# Minibinder side chains against an AcrR family regulator

An arginine projects from a helix of the target, an AcrR family transcriptional regulator from Bacteroidota, and meets both a glutamate and the backbone of an 83-residue minibinder. The rest of the site is mostly helical, and the binder covers it with strands 4, 5 and 6 and nearby loops.

Target sequence: MNTILTSKQKQIINAADSVLLEVGVIDFTVDKVVEHLGIAKGTVYKYFESKDDLLAEVSTKALNQLLNYFKLSERNTPKGIEQTRNILMSVYHYEQDYPRYFELLVHMERPDFSTTAESYLSISHLLQTFFTEHIQRQIDEGFIKPTVNPLISNYFCWGSCMGVMQFLDAKKAFLKDSEKIEQRELFESYVNVLIDGMRT

Starting binder: SEVPVEVRIEGDKAVFDAELPDGKKVRYSVPKKQYEDWDLIKAQKSKNVLAEAKDLYKDGEPDVLSVSVQKGDSVKTFIFYLD

This is the structural model for those sequences.
Amino acid sequence: MNTILTSKQKQIINAADSVLLEVGVIDFTVDKVVEHLGIAKGTVYKYFESKDDLLAEVSTKALNQLLNYFKLSERNTPKGIEQTRNILMSVYHYEQDYPRYFELLVHMERPDFSTTAESYLSISHLLQTFFTEHIQRQIDEGFIKPTVNPLISNYFCWGSCMGVMQFLDAKKAFLKDSEKIEQRELFESYVNVLIDGMRT
Amino acid sequence: SEVPVEVRIEGDKAVFDAELPDGKKVRYSVPKKQYEDWDLIKAQKSKNVLAEAKDLYKDGEPDVLSVSVQKGDSVKTFIFYLD
């Protein structure tokens, strides 16, 4: 892996980010990236082994954004269980603000995804570390039960958040029109159940 | 690691002045189209700006400067690749 990005690699990643935000991951193609830049398709594959490696670099930006939702939510909330509630709620706000980034992150959880992108692996680890350390601090300060496993919570919360958000998106019209349930209301209820299960 | 940052508006550009952990000062800018729905000066006054230097490529030095701005429940992040 090249540990220092070239000017061309940065240009390609930024173009891929723009294309991803414009068309979403399902319609994303390397052809659209090269059209965006006016370069040859072979030039992209000179720097990136696969479409998945390029998408991993875009996902690095998407995950960096999500991490900052977490950090700012924590920073701007007084110490207490509400920090954890606001971090979890920030996933909802992130998806509402950046639905195509969220769709990308869900896509990158597929079993056949493969990448050598060190930046993607690094930012993924930073997210895991942030959340597990947050939960551990909440345990140490007496706001979360000491029986909660921080590492399990990281994966449980992410997996359940993805599941709930995908369901909300797929059933938005039915929930609103037939059941009179707004997306935010349902997600808040989900977060409240998580918090009630974790808190002391 | 979080680093100090100052945000200013200069014409149609937002300018970010940051000090990296080694003391090096860097300046980046973004055009109006990238921030136009955001009051960056208000965010700075409200302590809703977070700047961080991160080593994402694991080469022992920071690779990116991330500047994030919060507005209510929403966050905007600008990512700059360091030399």

All structures and outcomes here are computed predictions, untested by experiment. Each variant makes a swap in the binder and is compared with the best design so far.

## Strand 4 and the following loop

The likely effect of K54L is stronger binding. On binder strand 4, Lys54 hydrogen-bonds to the target's Asn64 and rests against its Leu126, while the new leucine only grazes them. These contacts do not explain the gain, though an uncharged side chain may be easier to bury beside a target leucine. K54L is carried forward.

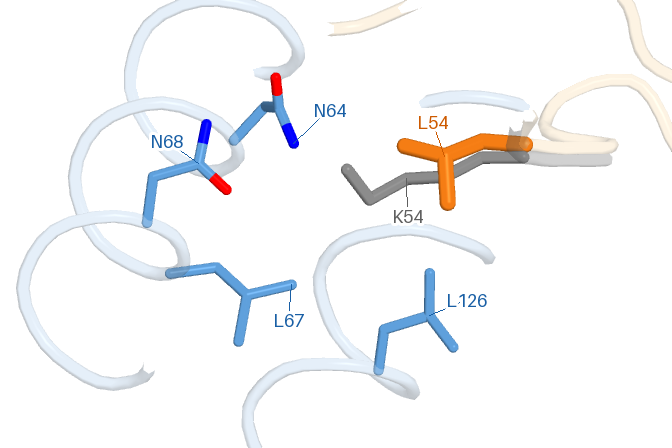
K54L, with the old side chain in gray, the new one in orange, and target residues Asn64, Leu67, Asn68 and Leu126 in blue. The close-ups each come from a single predicted structure, whose polar contacts are dashed; a bond that most other predictions lack is treated as absent in the text.

D59K is predicted to weaken affinity greatly. The binder's loop residue Asp59 brushes the target's Asn2, Thr3 and Ile4. Lysine finds no lasting contact, and the binder sits differently on the target. With so little direct contact lost, the aspartate may matter through its charge or by shaping the loop.

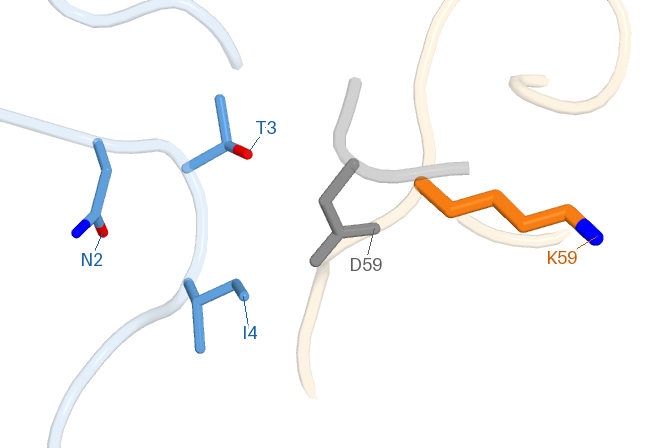
D59K beside target residues Asn2, Thr3 and Ile4.

## Strand 6 at the target's tyrosines

Between the best design so far and the V75W variant, the better predicted binder is the former, by a wide margin. The binder's Val75 nestles against target Tyr69 and Leu72, while its backbone hydrogen-bonds to target Gln65, Tyr69 and Tyr98. With tryptophan, the binder cannot be placed reliably. The bulky ring probably keeps the strand from approaching closely enough to make those bonds.

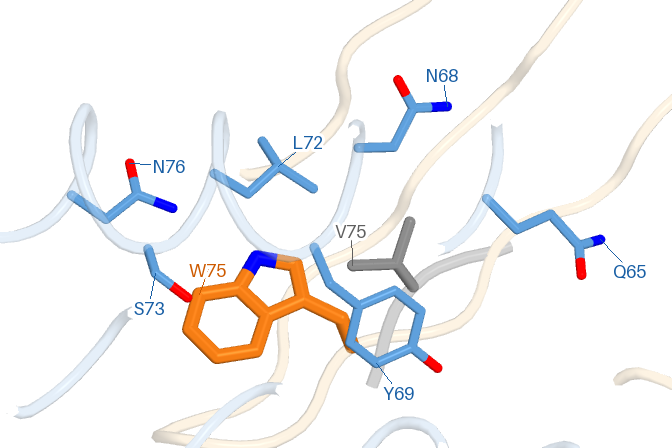
V75W among target residues including Gln65, Asn68, Tyr69 and Leu72.

## Strand 4 and its flanking loops

With Y57K, affinity will probably stay put. The binder's loop residue Tyr57 lies against target Leu5, Glu57 and Ser119 and hydrogen-bonds to that glutamate. Lysine keeps only the Leu5 contact. Nearby, binder Leu56 trades a backbone bond to target Ser119 for packing against Ser122, and binder Lys58 leaves target Glu118. The ring's contacts seem dispensable, but the swap offers no gain and is not kept.

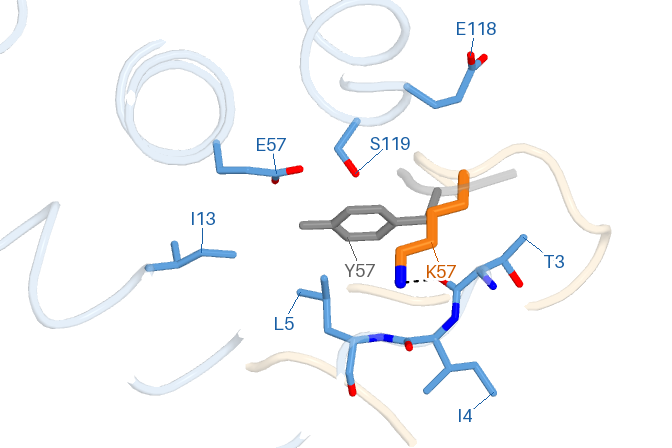
Y57K with target residues including Leu5, Glu57 and Ser119.

K47Q likely makes binding neither stronger nor weaker. Lys47, in the binder loop before strand 4, skims target Arg75 and Asn76, and glutamine skims only Asn76. So peripheral a charge appears to contribute little, and lysine stays.

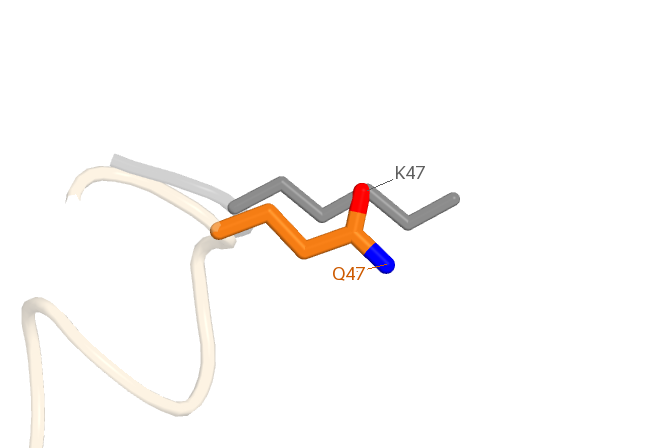
K47Q, with no target residue near enough to be drawn.

L54I is expected to leave affinity as is. Like leucine, isoleucine makes only glancing contact with target Asn64 and Leu126. Binder Leu56 picks up target Thr60 and loses its backbone bond to Ser119. Either aliphatic shape seems to suit this strand position, and Leu54 is retained.

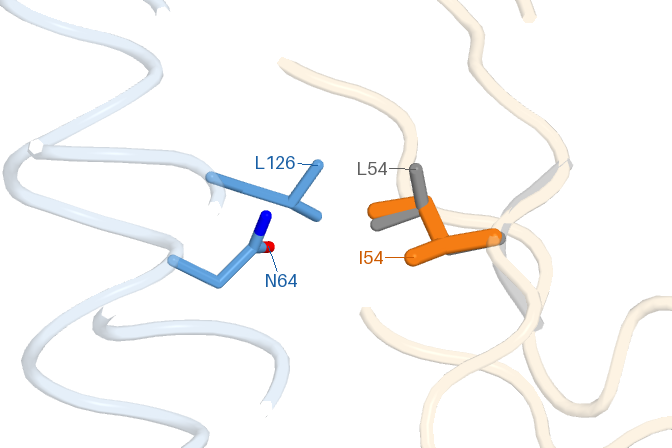
L54I near target residues Asn64 and Leu126.

Of the G60A variant and the best design so far, the latter is modelled to bind far better. The binder's loop residue Gly60 has no persistent target contact. Alanine lightly touches target Thr3 and Ile4, and the binder shifts to a different pose. Glycine allows backbone angles that alanine disfavors, so this loop may depend on that freedom.

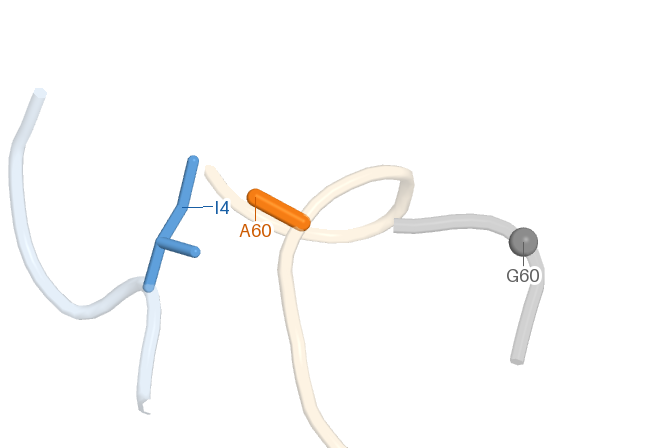
G60A near target Ile4, with the old binder superimposed on the new pose.

## Strand 6 and the surrounding loops

With S74Y, affinity will probably fall sharply. Ser74, on binder strand 6, hydrogen-bonds to target Asp97. Tyrosine instead presses against target Asp97 and Tyr98 and hydrogen-bonds to the latter, while the backbone of binder Lys47 gains a bond to target Arg75. The added contacts do not account for the loss. One reading is that a small hydroxyl satisfies the aspartate, whereas a ring crowds it and screens it from water.

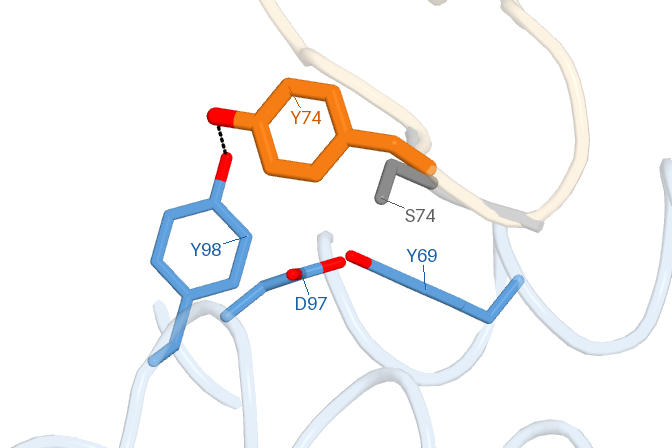
S74Y with target residues Tyr69, Asp97 and Tyr98.

The likely effect of Y57N is no real change in binding. Asparagine gives up the tyrosine's contacts with target Leu5, Glu57 and Ser119, instead touching target Thr3 and hydrogen-bonding to its backbone. Binder Leu56 again exchanges its bond to target Ser119 for contact with Ser122. The loop appears able to accommodate a smaller polar residue, though Tyr57 remains in the design.

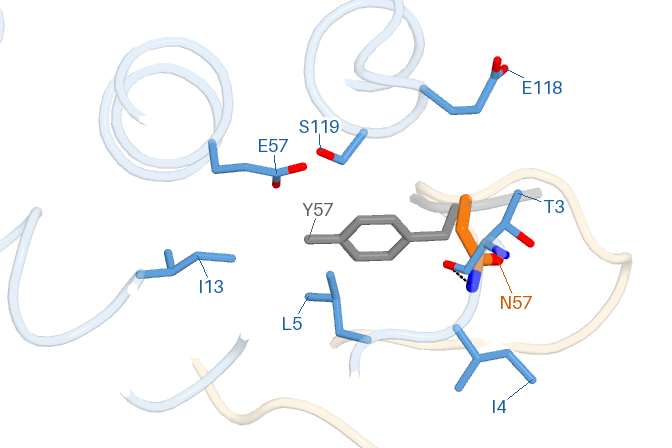
Y57N with target residues including Thr3, Leu5, Glu57 and Ser119.

I79F is predicted to improve affinity. In the best design so far, Ile79 on strand 6 leans on target Lys61, whereas phenylalanine spans both Lys61 and Asn64. Its flat ring plausibly covers this helix face more fully, including the hydrocarbon stem of the lysine. Elsewhere, the backbone of binder Lys47 bonds to target Asn76, and binder Asp73 regains the salt bridge to target Arg184 seen in the starting design. I79F is carried forward with K54L.

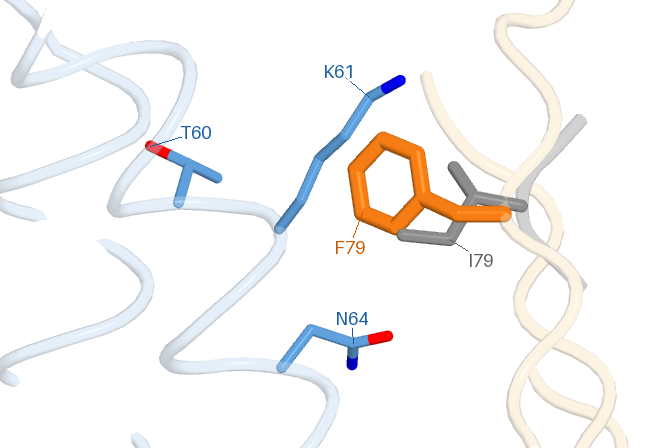
I79F beside target residues Thr60, Lys61 and Asn64.

## The charged rim

Between the D73K variant and the best design so far, neither is the better predicted binder. Asp73, in the binder loop before strand 6, touches target His93 and pairs with Arg184. Lysine keeps the histidine contact but loses the salt bridge, and the bond from binder Lys47 to target Asn76 also goes. Competition from water may make this ion pair worth little. Asp73 stays.

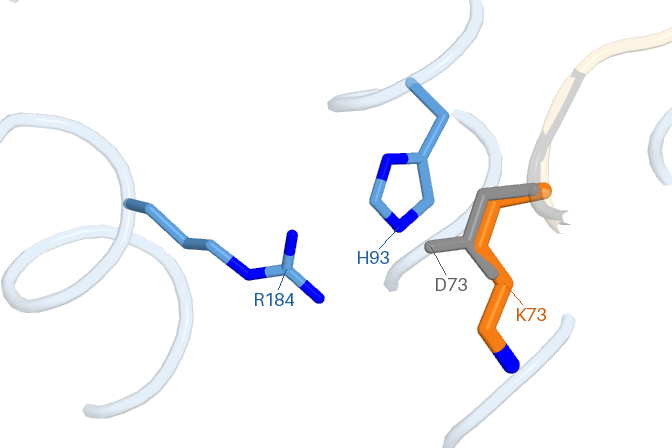
D73K with target residues His93 and Arg184.

With K58R, affinity will probably hold steady. The binder's loop residue Lys58 rests against target Glu118. Arginine keeps that contact, forms a salt bridge with the glutamate and hydrogen-bonds to target Ser122, while binder Lys47 loses its bond to target Asn76. The new polar bonds may only repay the cost of shedding water, and the swap is not kept.

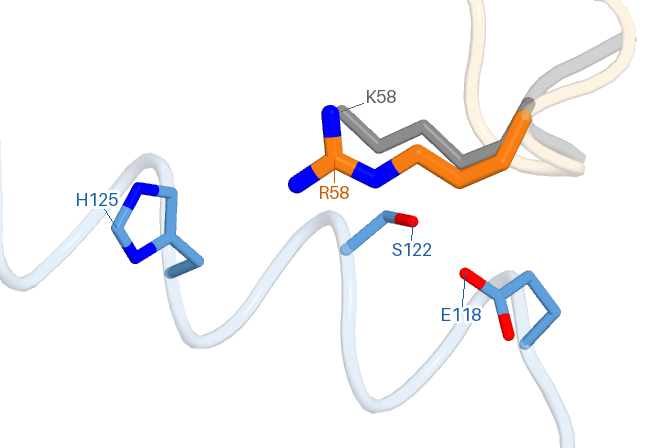
K58R with target residues Glu118, Ser122 and His125.

E2D likely leaves binding about as strong as before. Near the binder's N terminus, either acid forms a salt bridge with target Arg75, so side-chain length seems unimportant. Binder Lys47 again loses its bond to target Asn76, apparently at little cost. Glu2 is retained.

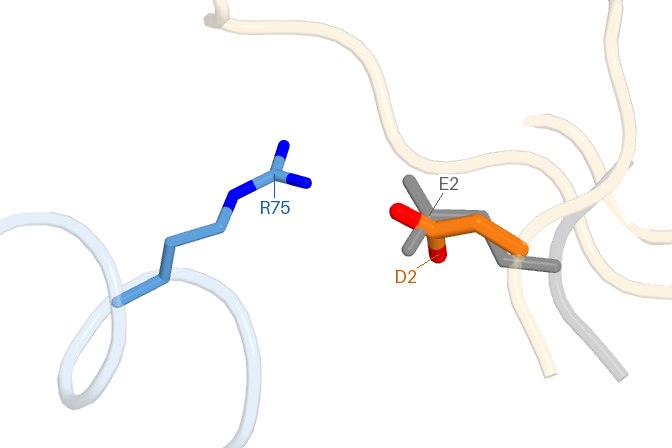
E2D beside target Arg75.

## Around the target's N terminus

Y81Q is expected to weaken affinity. Tyr81, on binder strand 6, fits against target Leu5, Lys10, Ile13 and Lys61, of which glutamine reaches only Lys10. Binder Tyr57 also stops packing against target Glu57, and the bond from binder Lys47 to target Asn76 is lost. This patch of aliphatic side chains and lysine stems probably suits a broad ring better than a flexible amide.

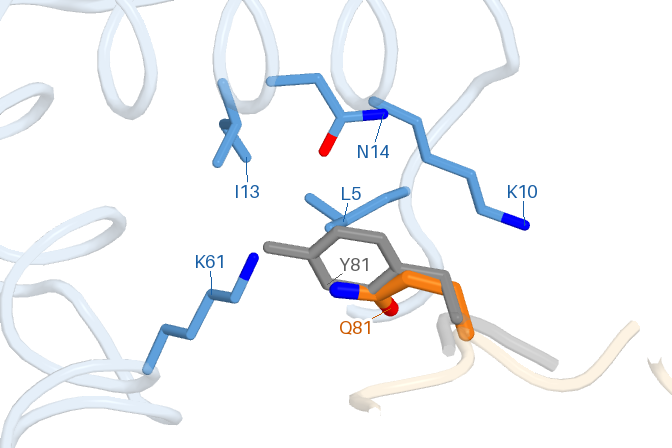
Y81Q among target residues Leu5, Lys10, Ile13, Asn14 and Lys61.

Of the best design so far and the Y57R variant, neither is computed to bind better. Like the binder's tyrosine, arginine lies against target Thr3 and Leu5 and hydrogen-bonds with Thr3. It meets target Glu57 through a salt bridge in place of packing and a hydrogen bond, and leaves Ser119. Binder Lys58 gains contact with target Ser122, and binder Lys47 loses its bond to target Asn76. As with lysine and asparagine, the position seems tolerant, and the swap is not kept.

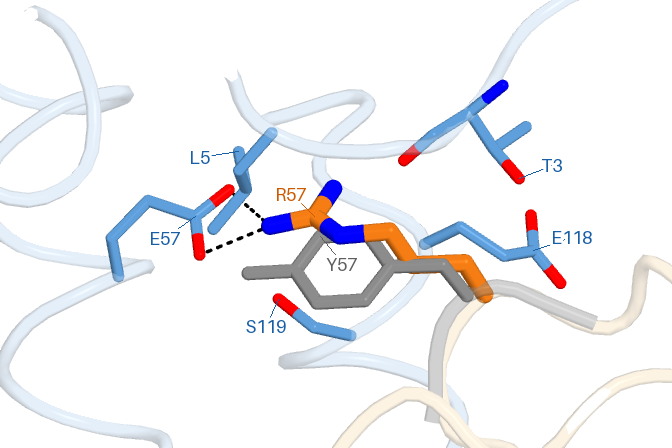
Y57R with target residues Thr3, Leu5, Glu57, Glu118 and Ser119.

## The whole interface

The best design overall is K54L/I79F. Its interface is modelled with confidence, and it is predicted to bind far better than the start.

Final binder: SEVPVEVRIEGDKAVFDAELPDGKKVRYSVPKKQYEDWDLIKAQKSKNVLAEALDLYKDGEPDVLSVSVQKGDSVKTFFFYLD

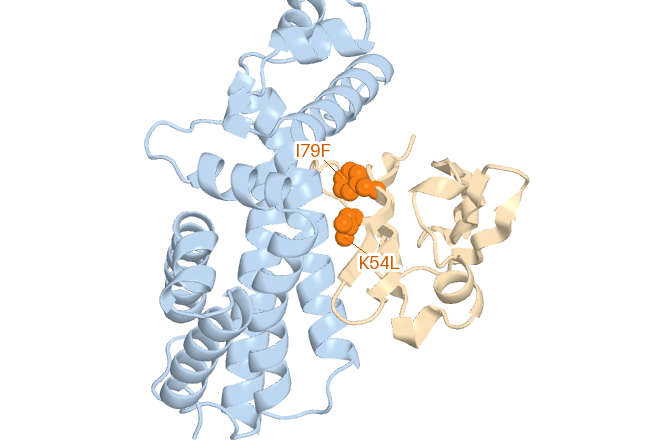
The final complex, with the target in pale blue, the binder in pale orange and the K54L/I79F side chains as orange spheres.

The predictions favor a binder whose strand 6 fits closely against the target's helices. That means a small hydroxyl at Ser74 facing target Asp97, a compact Val75 against target Tyr69 and Leu72, and aromatic rings at binder positions 79 and 81 around target Lys61. On strand 4, they favor leucine or isoleucine over lysine at position 54.

Binder positions 2, 47, 57, 58 and 73 tolerate the swaps tried, and adding or removing a salt bridge among them makes little predicted difference. The predictions argue against bulky rings at binder positions 74 and 75, glutamine in place of Tyr81, and disturbing Asp59 or Gly60, which scarcely meet the target yet appear to help set the binder's pose.